Side-chain edits in a minibinder against a Eubacteriales eL8/eL30/eS12/Gadd45 domain protein

The target is a ribosomal protein eL8/eL30/eS12/Gadd45 domain-containing protein from Eubacteriales.

Target sequence: MRPDKVLSMIGIAARAGSIASGEFSTEKAVKGGKACLVILAKDASQNTRKHFSDMCGYRHIPLYEYADKKQLGNCIGKECRASMAVTDQNLAGAIVKKLTETEQLNNGGNR

Starting minibinder sequence: QNFKYFSDSEAEFANALALYLVKRRIKEDGSLTEADLLEIIQTVLREFIGGGYIDPDNEDAIKELQDYYKEQNKKYIN

Computed backbone of the complex, before any changes:
Amino acid sequence: MRPDKVLSMIGIAARAGSIASGEFSTEKAVKGGKACLVILAKDASQNTRKHFSDMCGYRHIPLYEYADKKQLGNCIGKECRASMAVTDQNLAGAIVKKLTETEQLNNGGNR
Amino acid sequence: QNFKYFSDSEAEFANALALYLVKRRIKEDGSLTEADLLEIIQTVLREFIGGGYIDPDNEDAIKELQDYYKEQNKKYIN
């Protein structure tokens, strides 16, 4: 099987300059209207989850939990990252599409 | 759309990446040089090979991607 496609897409988006990572930068992107997608690590703290869930819910920004802090950090060439924002609408849309395809495979055993 | 060597989601991501890179290089008059377009396509190819989406020995897949994105971004060339 090839490398994780979602993490690969995030890594590519980061090299293209469309990822804000870390709590401060993610929050700045959300509040500044730049965030098109927020990704949280599944092992992010309860406080981090609530914080971004509330902010993204109010602003209707897609929010997904994916991977863990180590994986998210590593795919963008950094250490652990609990949160990140994708700041390009087209890249965010493509990543969301891949996330929902992966979610369908994991939950339903469907294609 | 209808790529022989890529899934729909992979093609969508490649297109989004190319468009993002175009937006960062496009001039004030809405145009892009052919040299800039070629470099954007090479960047997308490099990322896709490194990400495992394209076998570097599959010349047909490489050509398919190059031809598609040249045509899709032709409108920016003066």

All structures and binding effects described here are computed estimates that await experimental testing.

Design 1. Taken together, E12M and R24M in the binder's first helix push predicted binding downward. In the starting design, Glu12 rests against target Ala94 and forms a salt bridge with target Lys97, while Arg24 only grazes target Ala16. Methionine cannot keep the charge pair, which may contribute, but the variant cannot be placed reliably on the target and neither edit can be singled out. The starting design remains the current lead.

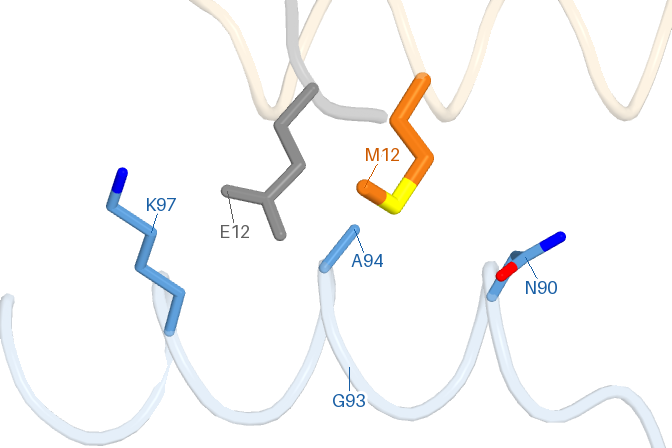
The E12M site near target Asn90, Gly93, Ala94 and Lys97, with the old side chain in gray, the new one in orange and target residues in blue. Dashes in these pictures mark polar contacts in a single prediction; the text follows the consensus of the predictions, so the two can differ.

Design 2. If Y53F is made in a binder loop, the binder is predicted to bind the target far better. Tyr53 lies against target Lys5 and Ser8 and hydrogen-bonds to the Lys5 backbone. Phe53 gives up that bond, keeps the packing and also reaches target Met9. The site plausibly prefers a wholly nonpolar ring, which has no hydroxyl to strip of water or hold in a particular orientation. Y53F is carried forward.

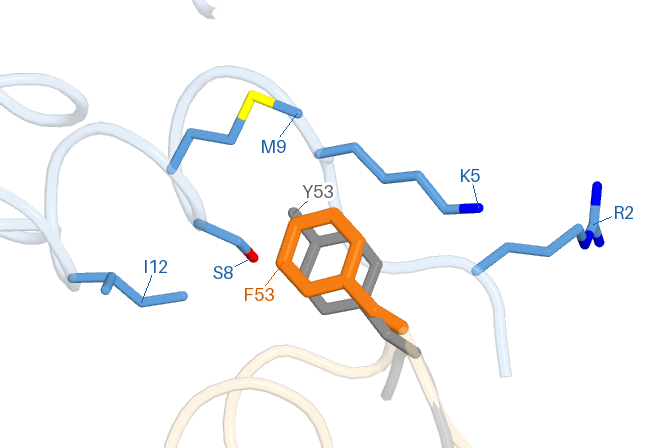
The Y53F site with target Arg2, Lys5, Ser8, Met9 and Ile12.

Design 3. Per the model, S9Q in the first helix probably impairs recognition of the target. Binder Ser9 fits against target Lys97 and Lys98 and hydrogen-bonds to target Glu101, whereas Gln9 merely brushes that glutamate. Although glutamine can also form hydrogen bonds, its longer side chain seems poorly matched to the spacing here. The edit is dropped.

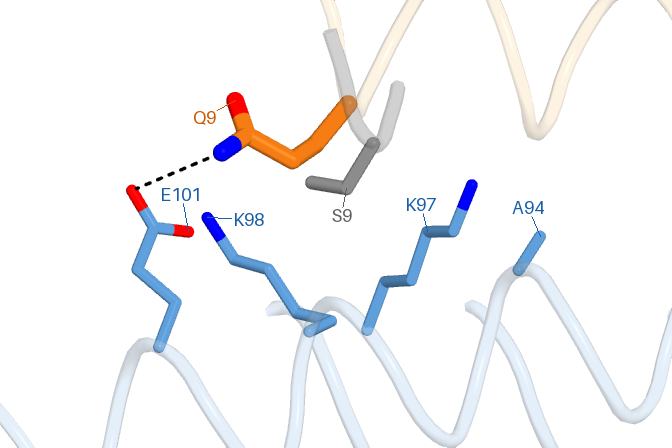
The S9Q site with target Ala94, Lys97, Lys98 and Glu101.

Design 4. The model suggests that E12F with R24M leaves affinity far lower than before. Binder Phe12 lies against target Asn90, replacing the glutamate's contacts with target Ala94 and Lys97, and Met24 makes no lasting contact. Binder Ser9 also loses its hold on target Lys97, Lys98 and Glu101. The disruption of this polar patch could explain the result, though the two edits are not separated. The current lead stands.

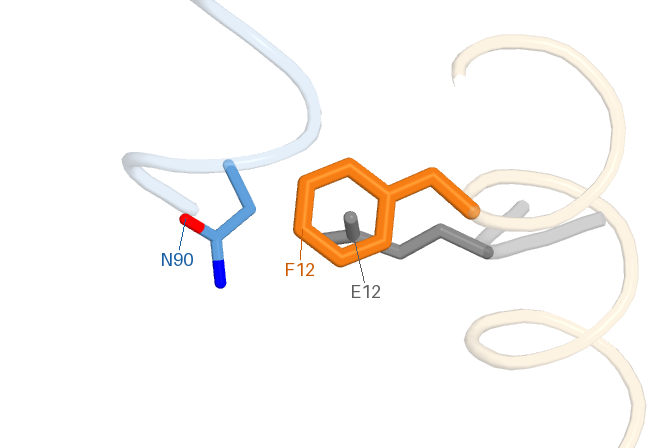
The E12F site with target Asn90, the old binder superimposed on the new pose.

Design 5. G52M, in the loop beside binder Phe53, is a large predicted loss for binding. Gly52 makes only glancing contact with target Pro3 and Lys5, and the variant yields no dependable bound structure. Glycine needs little room and permits backbone angles that other residues resist, so methionine may crowd or reshape the loop. Gly52 is retained.

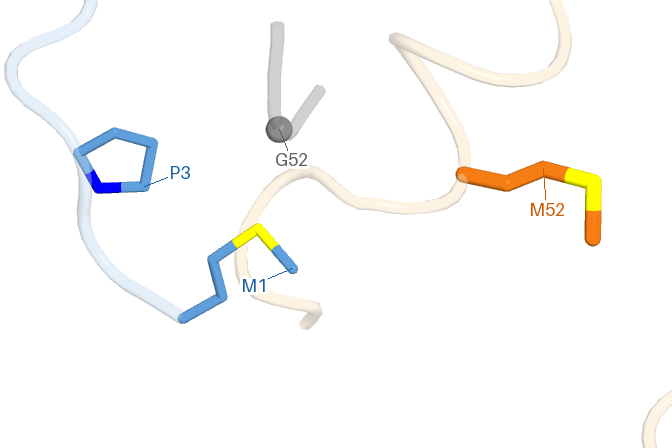
The G52M site with target Met1 and Pro3, the variant superimposed on the earlier design's pose.

Design 6. Together, Y20L and D55E push predicted binding sharply upward. In the first helix, Tyr20 packs against target Ala16 and hydrogen-bonds to its backbone. Leu20 contacts target Ala16 and Asp88, while binder Arg24 takes over the bonding to that alanine's backbone. Loop position 55 has no steady contact as either acid. The smaller leucine may let the arginine settle into place, but a contribution from D55E cannot be excluded. Both edits enter the current lead.

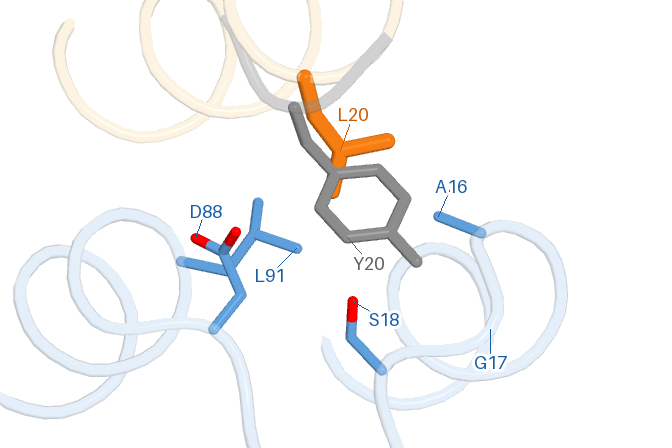
The Y20L site with target Ala16, Gly17, Ser18, Asp88 and Leu91.

Design 7. If A16V is made in the first helix, the binder is expected to bind much worse. Binder Ala16 sits against target Asn90 and Leu91. Valine touches the same residues, but binder Leu20, one turn along, loses target Asp88. The likely reading is a tight space in which a branched side chain props the helix away from the surface. Alanine stays.

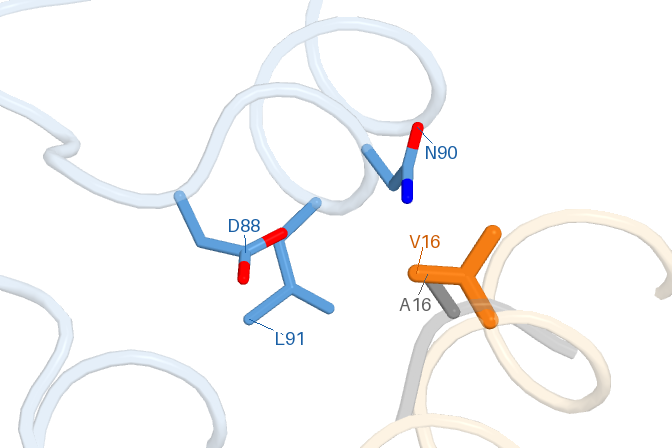
The A16V site with target Asp88, Asn90 and Leu91.

Design 8. Per the model, R24V with F53Y probably impairs recognition severely. Binder Val24 cannot make the arginine's hydrogen bond to the backbone of target Ala16, and Leu20 parts from target Asp88. Tyr53 regains its bond to the target Lys5 backbone and keeps target Met9, but loses Ser8. The result agrees with the preference for phenylalanine in design 2, although removing the arginine may add to the cost. Neither edit is kept.

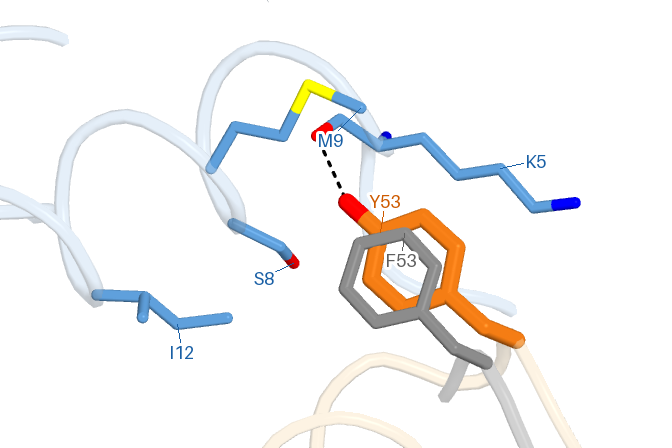
The F53Y site with target Lys5, Ser8, Met9 and Ile12.

Design 9. The first-helix pair A16F and L19T is a large computed loss for binding. Binder Phe16 keeps target Asn90 but loses Leu91, and Thr19 gives up the leucine's faint contact with Asn90. On either side, binder Glu12 loses target Ala94 and binder Leu20 loses target Asp88. Crowding at position 16 would fit the valine result, though L19T may share responsibility. The current lead is unchanged.

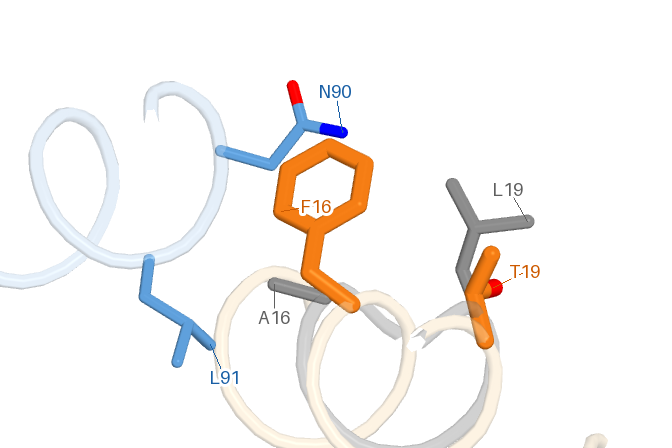
The A16F and L19T sites with target Asn90 and Leu91.

Design 10. The model suggests that L17Y with L20E leaves affinity lower than before. In the first helix, Tyr17 preserves the leucine's contact with target Ile12 and adds target Ala16. Glu20, however, exchanges packing against target Ala16 and Asp88 for a negative charge close to that aspartate. Repulsion is a plausible cause, while the tyrosine's own effect remains unresolved. Both edits are set aside.

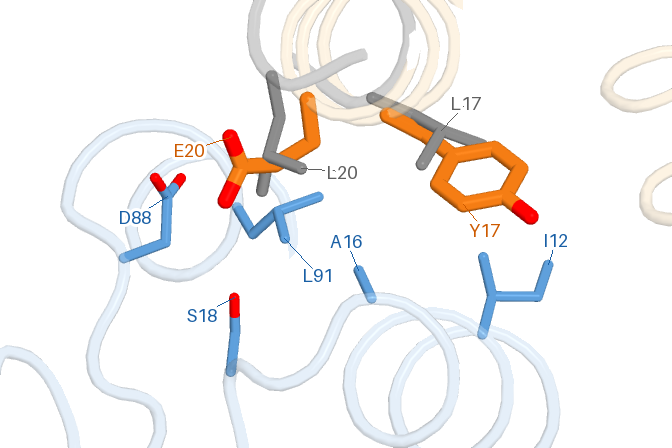
The L20E and L17Y sites with target Ile12, Ala16, Ser18, Asp88 and Leu91.

Design 11. In combination, D8R and A16K in the first helix push predicted binding steeply downward. Binder Asp8 only skims target Lys97 and Glu101, and Arg8 finds no stable partner. Lys16 touches target Asn90 but loses the alanine's contact with target Leu91. A long, charged side chain probably suits this close, partly nonpolar site poorly, although D8R is not tested alone. Neither edit is carried forward.

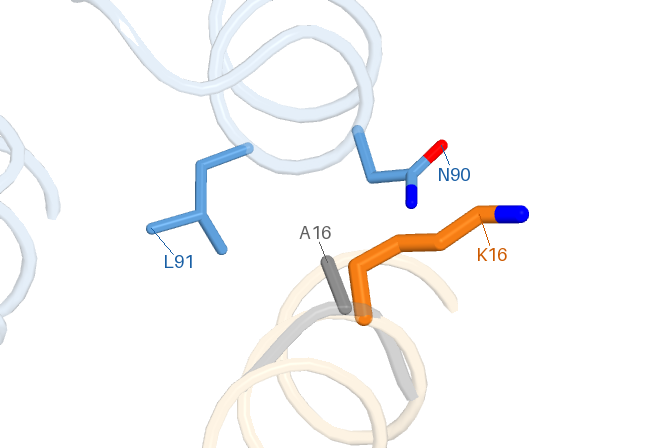
The A16K site with target Asn90 and Leu91.

Design 12. If F53E is made, the binder is predicted to bind far worse. Glu53 stays against target Lys5 and forms a salt bridge with it, but loses the ring's packing against target Ser8 and Met9. The hydrogen bond from the binder's Gly51 backbone to target Ser8 also disappears, as does the contact of Leu20 with target Asp88. A charge pair apparently cannot replace the nonpolar surface that seats this loop. Phe53 remains.

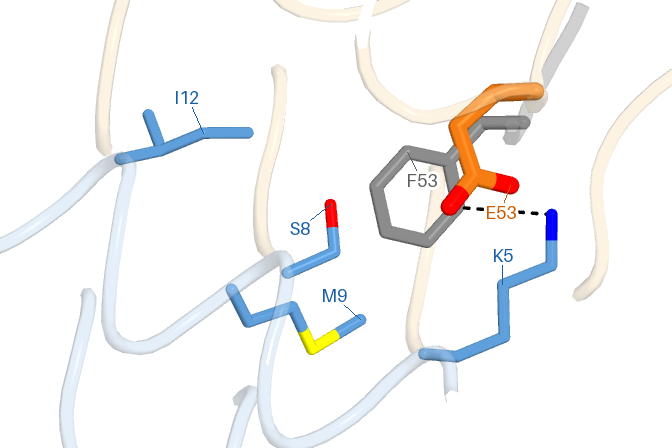
The F53E site with target Lys5, Ser8, Met9 and Ile12.

Design 13. Per the model, F13Y in the first helix probably weakens recognition greatly. Binder Phe13 occupies a hydrophobic pocket formed by target Met9, Ile12, Leu91, Ala94 and Ile95. Tyr13 keeps these neighbors and adds hydrogen bonds to the backbone of target Met9 and Ala13, while binder Leu20 loses target Asp88. The new bonds may not repay the cost of burying a hydroxyl and making room for it. The edit is dropped.

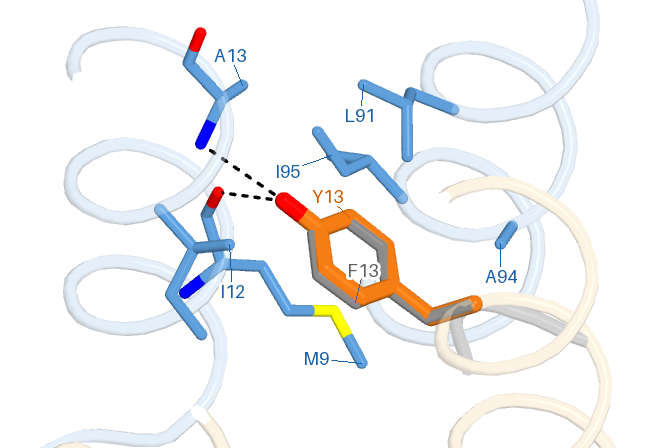
The F13Y site with target Met9, Ile12, Ala13, Leu91, Ala94 and Ile95.

Design 14. The model suggests that L20K lowers affinity for the target. Like leucine, binder Lys20 lies against target Ala16, and it also forms a hydrogen bond with target Ser18 and a salt bridge with target Asp88. These apparently favorable contacts do not explain the result. One possibility is that removing water from the charged groups costs more than their pairing returns. Leu20 is retained.

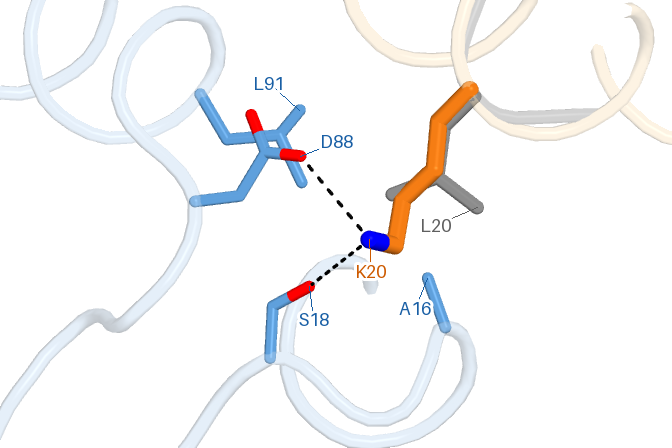
The L20K site with target Ala16, Ser18, Asp88 and Leu91.

Design 15. S9N with L17V is a large modelled loss for binding. Binder Asn9 hydrogen-bonds to the backbone of target Ala94 but abandons the serine's contacts with target Lys97, Lys98 and Glu101. Val17 still meets target Ile12, which binder Phe48 now also touches. The change at position 9 recalls design 3, and valine's weaker tendency to form helices could contribute as well. The current lead holds.

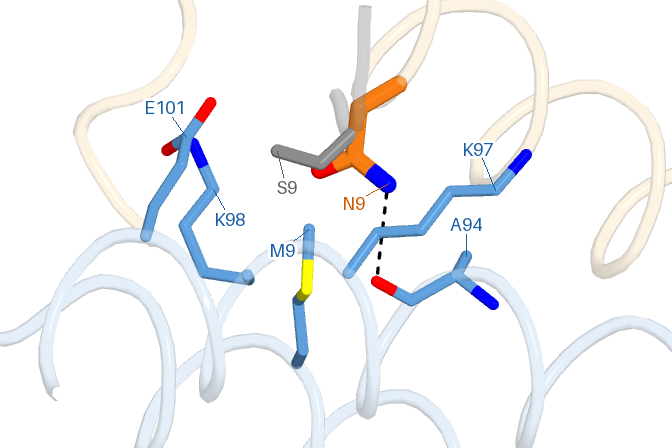
The S9N site with target Met9, Ala94, Lys97, Lys98 and Glu101.

Design 16. Y69L, in the binder's third helix, pushes predicted binding upward. Neither tyrosine nor leucine has a persistent contact with the target here, although binder Glu10 gains packing against target Lys98. Direct contacts at position 69 therefore offer no explanation, and the effect may pass through the packing of the binder's own helices. Y69L joins the current lead.

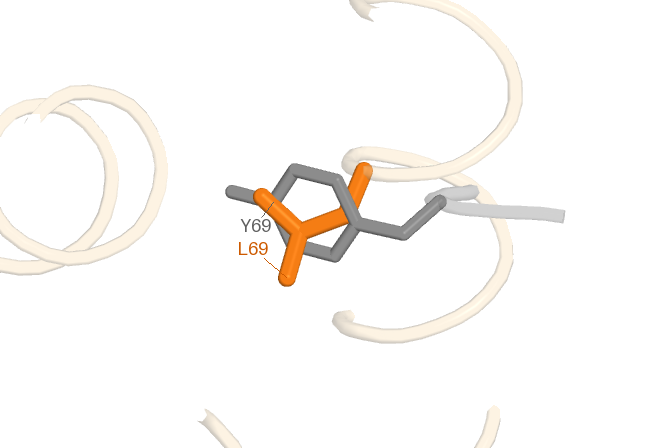
The Y69L site, with no target residue close enough to be drawn.

Design 17. If D67R is made, also in the third helix, the binder is expected to bind about equally well. Neither Asp67 nor Arg67 engages the target steadily, which is consistent with a charge reversal having little effect at this position. The edit is not adopted.

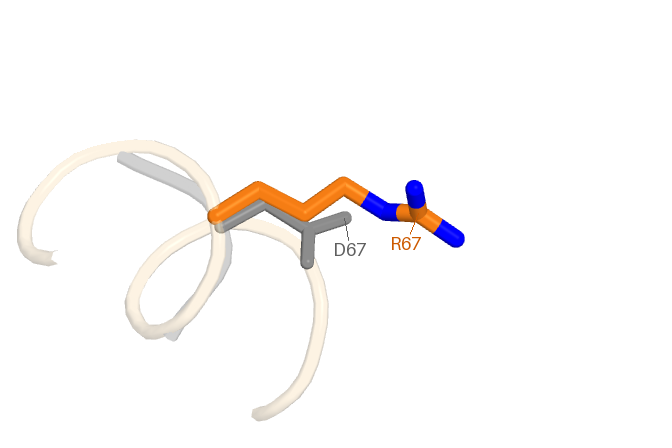
The D67R site, with no target residue near enough to appear.

Design 18. Per the model, E12D with A16S probably leaves recognition of the target intact. Binder Asp12 keeps the salt bridge to target Lys97 but loses the packing against target Ala94. Ser16 preserves the contacts with target Asn90 and Leu91 and adds a hydrogen bond to the Asn90 backbone. Conserving charge at one site and small size at the other may suffice, or opposing effects may cancel. The current lead is kept.

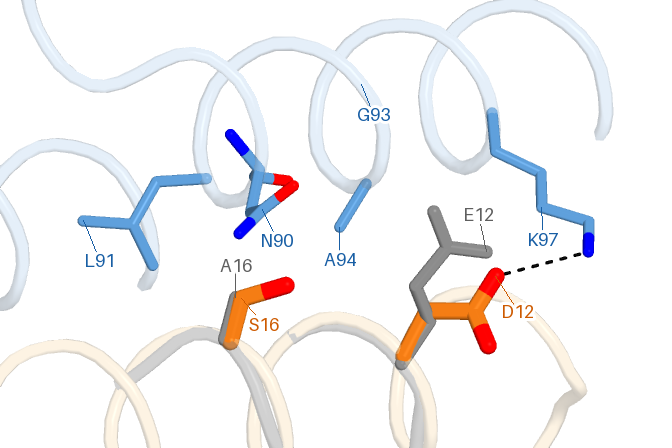
The A16S and E12D sites with target Asn90, Leu91, Gly93, Ala94 and Lys97.

The best of the series is design 16, which carries Y20L, Y53F, D55E and Y69L. It is predicted to bind far better than the starting design, and its interface is modelled with confidence.

Final minibinder sequence: QNFKYFSDSEAEFANALALLLVKRRIKEDGSLTEADLLEIIQTVLREFIGGGFIEPDNEDAIKELQDYLKEQNKKYIN

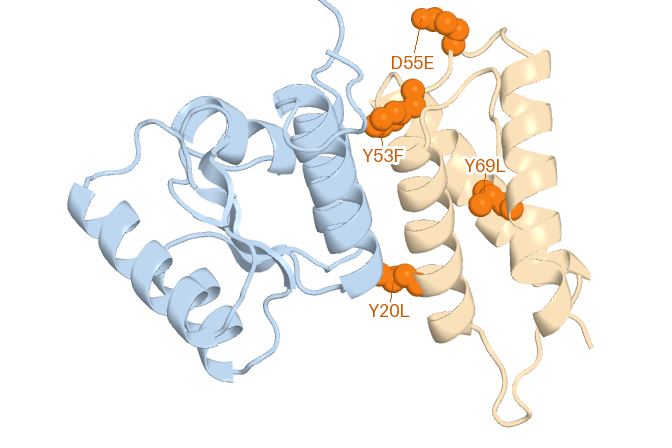
The whole final complex, with the target in pale blue, the binder in pale orange and the side chains that differ from the start as orange spheres.

Against this target, the predictions favor a closely fitted nonpolar center. Binder Phe13 fills the pocket around target Met9, Ile12 and Leu91, binder Leu17 adjoins it, and Phe53 covers target Lys5, Ser8 and Met9. Both aromatic positions fare much better as phenylalanine than as tyrosine. Binder position 16 favors a small residue, with alanine retained and serine tolerated alongside E12D. Leucine gives the best designs among the residues tried at position 20, and glycine is preferred to methionine at position 52. Away from the interface, leucine is favored over tyrosine at binder position 69.

Around this center, the favored design places Ser9 by target Glu101, an acidic residue at position 12 by target Lys97, and Arg24 by the backbone of target Ala16. Binder Glu10 pairs with target Lys5 and Lys98, and binder Glu47 with target Arg15, while binder Ser7 and the Gly51 backbone hydrogen-bond to target Lys98 and Ser8, respectively, though none of these four positions is varied. The predictions argue against longer side chains at binder position 9, bulk at 16, charge at 20 or 53, and the exchange of well-fitted nonpolar packing for an extra hydrogen bond or salt bridge.